A binder for this site on a bacterial FAD-dependent monooxygenase faced a mixed chemical problem. Greasy helical side chains lay beside charged and polar groups and a strand's backbone, and any polar group shielded from water would need a new hydrogen-bond partner.

Target sequence: MATPKILLVVGGGPAGMMTGLLFARAGVPVTVLEKHGDFPRDFRGDTVHPSTLTLFHELGLLDRLLEVPHQKLHQLGGRIAGRAYKLIDFRGLNVPAPYIALMPQWDLLDFIAKEARRYPGFTLRVRFESHA

Starting minibinder, 67 residues: EKTLSEVFREFEKDMAKGNGNAESALSLARKLAEYFRKNDREFGFSSSSSASFAAFFSEDQFILIVD

The two are predicted to dock like this:
Amino acid sequence: MATPKILLVVGGGPAGMMTGLLFARAGVPVTVLEKHGDFPRDFRGDTVHPSTLTLFHELGLLDRLLEVPHQKLHQLGGRIAGRAYKLIDFRGLNVPAPYIALMPQWDLLDFIAKEARRYPGFTLRVRFESHA
Amino acid sequence: EKTLSEVFREFEKDMAKGNGNAESALSLARKLAEYFRKNDREFGFSSSSSASFAAFFSEDQFILIVD
Repeated sequence: MATPKILLVVGGGPAGMMTGLLFARAGVPVTVLEKHGDFPRDFRGDTVHPSTLTLFHELGLLDRLLEVPHQKLHQLGGRIAGRAYKLIDFRGLNVPAPYIALMPQWDLLDFIAKEARRYPGFTLRVRFESHA
Repeated sequence: EKTLSEVFREFEKDMAKGNGNAESALSLARKLAEYFRKNDREFGFSSSSSASFAAFFSEDQFILIVD
């Protein structure tokens, strides 16, 4: 029986922050280490897809997440040889949020961090530099 | 075939009973990694925003568990 365990999550992007939230919510002491206080803005991680919105719904967090300023995309399209095409229509999905939510990645991460801080086992360390 | 939410819910129950351990924590961590890897590929036909998100997600998907 291994209690307590120290869980270190290296990387404070969406995956790392969600990992920290879920483990903290389950009562595991967890520290998320973000190497720098910077997320490369050139990644443009500002889309939250229906499968991820479903996860937030299952966690009871979707309504609060959607209070963050965002836009909804109910379909995706493109151009091939100058002709516009509708490639995906999310409105046909049988899911809680049949759309993509566009929000700045900083706001998404801030939301996740705020939720995770509700749990006493959660710690976020920014500007951490590992030499190991 | 369990979903991430099912695995998480089982882990929460085990922890509440004092039955959580490193192996069950690693199982949840692997399911999380699988979840985020799968969602990176849902956008394989449009590379603009999806490609950027997938690259960032793959680069930051690093989980270290200290026993």

All structures and outcomes here were computed, and none was measured. Each mutant was made from, and compared with, the best design so far. Residues belong to the binder unless marked as the target's.

The L28F+D60N+L64K mutations severely compromised predicted affinity. L28 had rested against target F23, L64 had paired its backbone with target L8, and D60 had lacked a steady partner. The mutant could not be placed reliably, so its contacts were unknown. Extra bulk at 28 or a charge on the pairing strand may have been responsible.

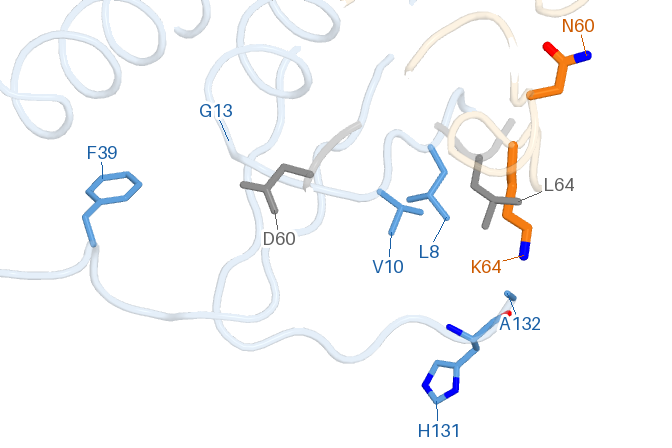
L64K and D60N with target L8 and V10, showing old side chains in gray, new ones in orange and target residues in blue. Throughout, dashed lines are the polar contacts of just the one model drawn; some don't hold up in repeat predictions, and the text doesn't count them.

Carrying A29R+E42R, the binder was greatly impaired in predicted binding. A29 had touched target F23, and E42 had hydrogen-bonded to target S51. No dependable complex emerged. Arginine plausibly fitted poorly in alanine's small nonpolar space, though the charge reversal at 42 could also have mattered.

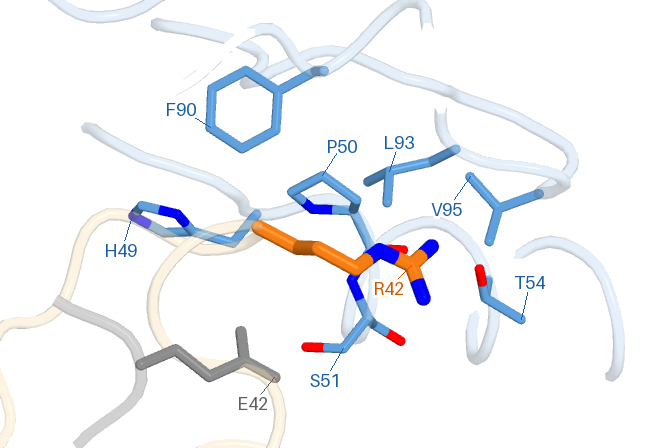
E42R laid onto the earlier pose, with target H49, P50 and S51.

Mutant E12R+N21D+N39Y was predicted to be strongly affinity-lowering. E12 had formed a salt bridge with target R25, N39 had hydrogen-bonded to target S51, and N21 had made no lasting contact. With the new arrangement uncertain, repulsion between arginines and crowding by tyrosine remained only possibilities.

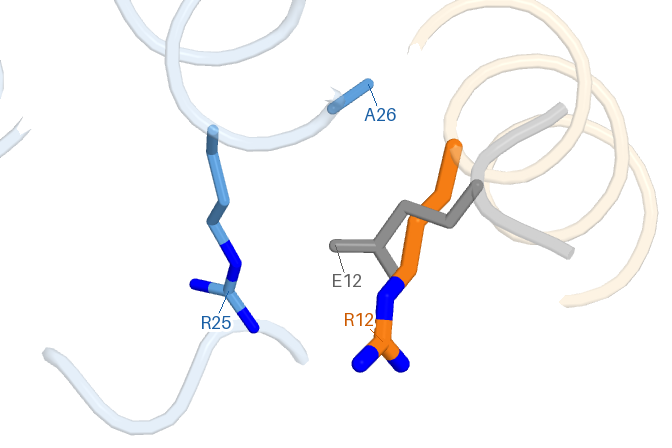
E12R laid onto the earlier pose, with target R25 and A26.

Computed affinity after A22P+Y35H+F36I stood far below that of the starting design. A22 had touched target K5, Y35 had met target S51 and L55, and F36 had covered target P14, A15 and M18. The mutant found no convincing placement, perhaps because two aromatic side chains shrank or because proline disturbed the second helix.

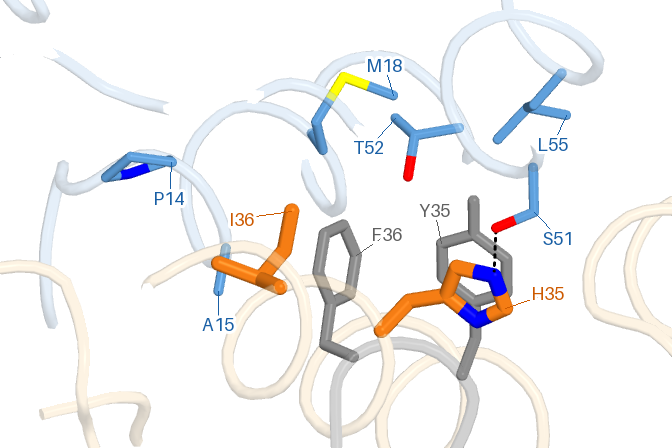
F36I and Y35H with target P14, A15, M18, S51 and L55.

The E12W+E42N+F43T mutant brought no clear gain or loss in predicted binding and was not kept. The binder sat differently, with W12 trading the salt bridge for packing against target A15, M18, L22 and L55 and a hydrogen bond to target T19. Positions 42 and 43 let go of target S51 and H49, so gains and losses may have cancelled.

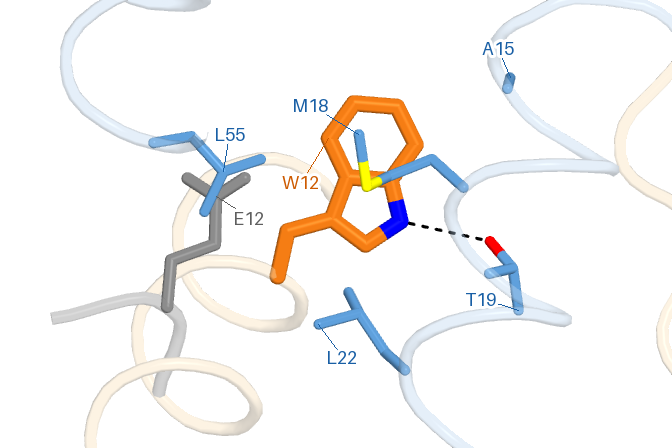
E12W with target A15, M18, T19, L22 and L55, the old binder laid onto the new pose.

With Y35F+E42D+D60N, predicted binding improved, and all three mutations were carried forward. In a shifted pose, F35 lacked tyrosine's hydrogen bond to the target S51 backbone but lay against target T52 and L55. D42 exchanged target S51 for hydrogen bonds to target H49 and T52, and also touched target V48. N60 only grazed target K5 and I6. The shorter acid seemed to suit this polar patch, although its contribution was not isolated.

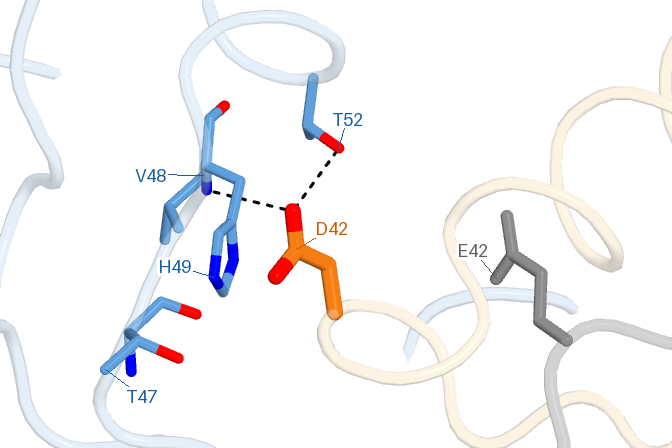
E42D with target V48, H49 and T52, the old binder laid onto the new pose.

The L32F+F45L mutations sharply reduced expected affinity. L32 had nestled against target T19 and F23, whereas F45 had merely brushed target A15. No reliable pose showed the new contacts, but a rigid ring may have been too large at 32.

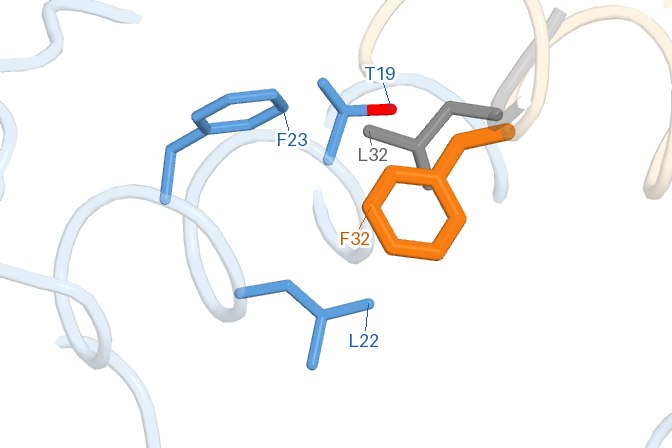
L32F with target T19, L22 and F23.

Carrying F35H+D42V, the binder was modelled as much weaker than the best design so far, and its position was unresolved. Valine could not supply aspartate's side-chain hydrogen bonds around target H49 and T52, while histidine made the partner of target L55 more polar. Either mismatch could explain the loss.

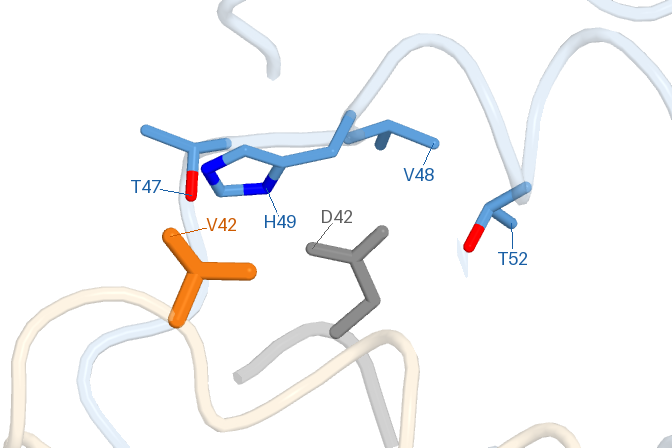
D42V laid onto the earlier pose, with target V48, H49 and T52.

Mutant A29K+F36Y+N60S came out as strongly affinity-lowering in the prediction, with no trustworthy complex. F36 had covered target A15 and M18, A29 had skimmed target F23, and N60 had made only light contact. A charge at 29 or a hydroxyl at 36 may have been costly in nonpolar surroundings.

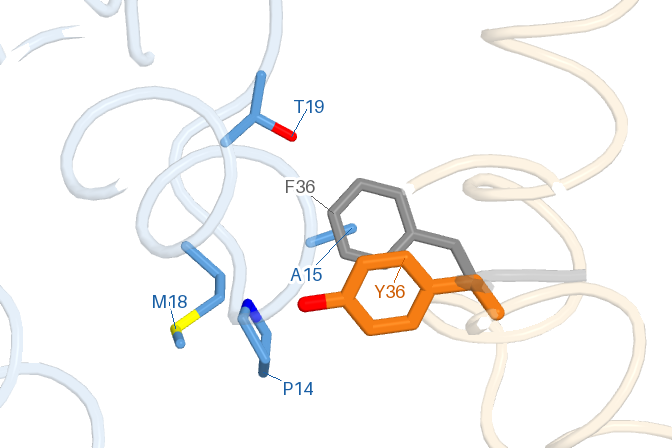
F36Y with target P14, A15, M18 and T19.

Predicted affinity after M15R+R41L+N60D fell far below that of the best design so far. M15 had lain against target A26 and V28, and R41 against target H49, with N60 near target K5 and I6. The new contacts could not be established, though charging the hydrophobic contact at 15 was one plausible cause.

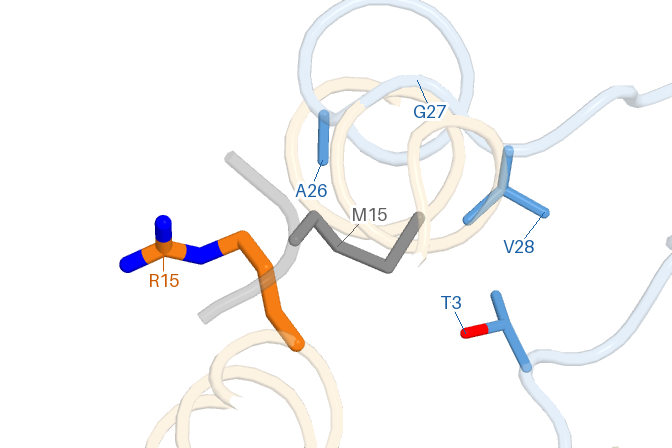
M15R laid onto the earlier pose, with target A26, G27 and V28.

The F43W+F45R mutant was a keeper, predicted to bind better. F43 had touched target P14, A15 and T52. The larger W43 reached target P14, M18, F56 and I112, and both packed against and hydrogen-bonded to target T52. R45 had no steady partner. Elsewhere, the G44 backbone gained a hydrogen bond to target Q105 and E12 met target A26, while F35 left target T52. Tryptophan's broad ring and NH donor probably suited this greasy pocket with its polar threonine, but R45 could have contributed.

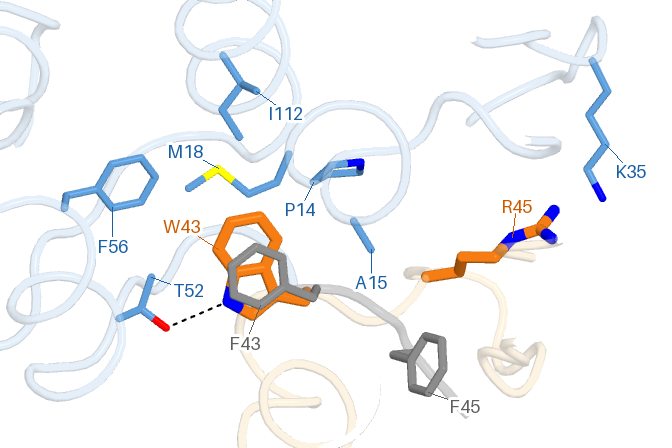
F43W and F45R with target P14, M18, T52, F56 and I112.

With N21T+F62W+V66I, predicted binding held roughly steady, and the mutations were set aside. T21 brushed target M1. W62 kept the backbone pairing with target I6 and L8 and added packing against target P4 and L7. I66 touched target A15 and T19 but lost valine's backbone bond to target V10, possibly offsetting the added packing.

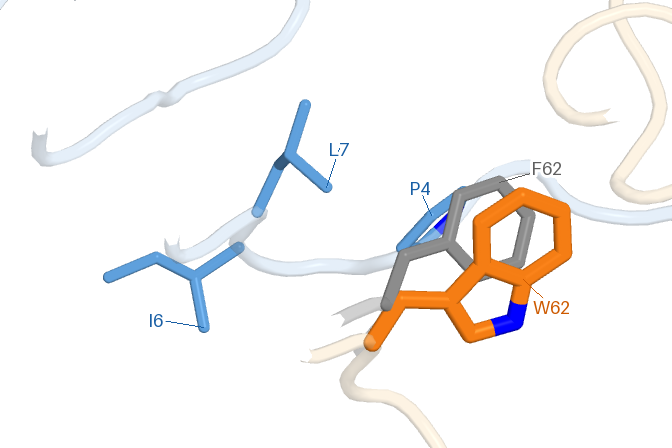
F62W with target P4, I6 and L7.

The S5A+G20A mutations badly compromised computed affinity. A5 still touched target E58 but lacked serine's hydrogen bond to it, and position 20 remained without a steady contact. The binder shifted, separating R41 from target H49 and D42 from target V48 and the target H49 backbone, despite new packing on target L22 and L108. The missing hydroxyl or the loss of glycine's flexibility might have caused the shift.

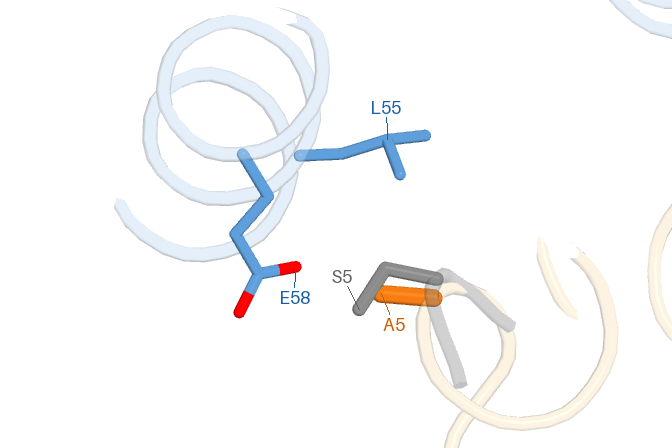
S5A with target L55 and E58.

Carrying A25P+S46A+F62L, the binder was heavily impaired in modelled binding. Position 25 moved from grazing target F23 to meeting target P4, and A46 settled against target D42. L62 kept its backbone pairing and added target P4 and L7. However, hydrogen bonds from R9 to the target E58 backbone and from W43 to target T52 disappeared. The local contacts did not explain the loss; proline may have distorted the second helix.

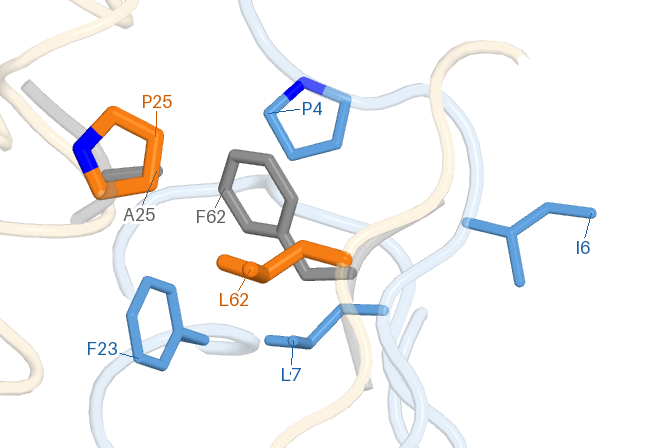
F62L and A25P with target P4, I6, L7 and F23.

Mutant L28F+L32V+F62W was computed to be strongly affinity-lowering. F28 reached target L22 as well as F23, but the shorter V32 lost target F23, and W62 kept its backbone pairing only with target L8. The pose shifted, breaking the salt bridge from E12 to target R25 and parting F11 from target V28 and R41 from target H49. Since F62W had been tolerated in another combination, suspicion fell more on the two leucine replacements.

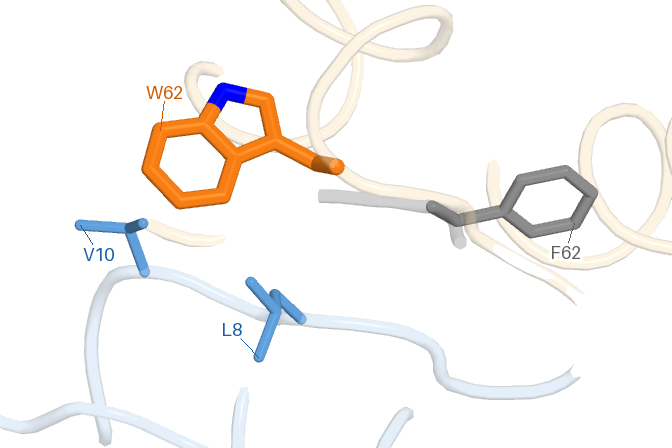
F62W with target L8 and V10, the old binder laid onto the new pose.

Expected affinity after R41T+V66P stood far below that of the best design so far. R41 had leaned on target H49, while V66 had bonded to the target V10 backbone and touched target A15 and G16. Neither replacement held a steady contact, and a shift in pose loosened D42 from target V48 and H49, despite some new packing elsewhere. Proline has no backbone NH and fits strands poorly, which offered a likely reason, though R41T was not tested alone.

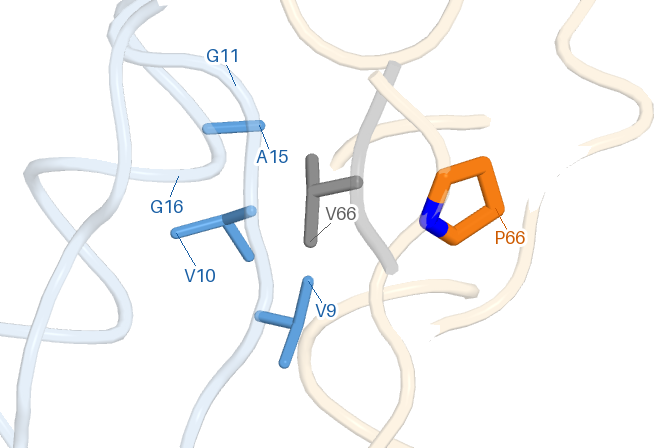
V66P with target V10, A15 and G16.

The best design overall carried Y35F+E42D+F43W+F45R+D60N. It was predicted to bind far better than the start, with a confidently modelled interface.

Final sequence: EKTLSEVFREFEKDMAKGNGNAESALSLARKLAEFFRKNDRDWGRSSSSSASFAAFFSENQFILIVD

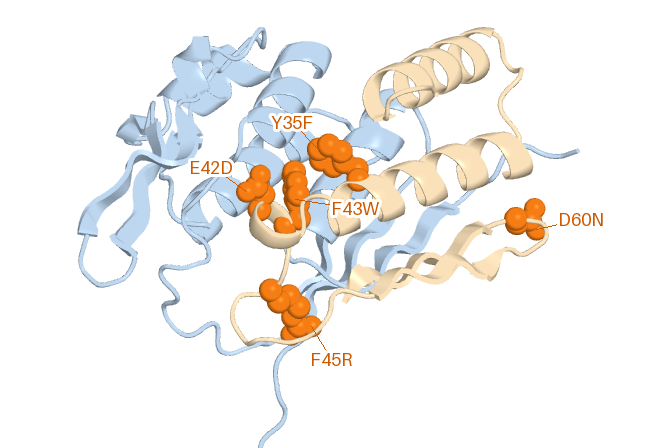
The final complex, with the target pale blue, the binder pale orange and side chains that differ from the start as orange spheres.

The predictions favored a hydrophobic helical face, with L4, F8, F11, M15, L28, L32, F35 and F36 covering the target surface around M18, L22, F23, V28 and L55. Polar partners bordered it: S5 and R9 for target E58, and an acid at 12 for target R25. In the loop, they favored a short acid at 42 for target H49 and T52, and tryptophan at 43 for the pocket by target M18, F56 and I112, alongside N39 and R41. Positions 60 to 66 paired with the target backbone at I6, L8 and V10, largely through strand-compatible hydrophobic residues.

Because mutations came in groups, the warnings were inferences. The predictions disfavored charges at 15, 29 or 64, resizing the leucines at 28 and 32, removing the hydrogen-bonding groups at 5 or 42, and proline in the second helix or the pairing strand.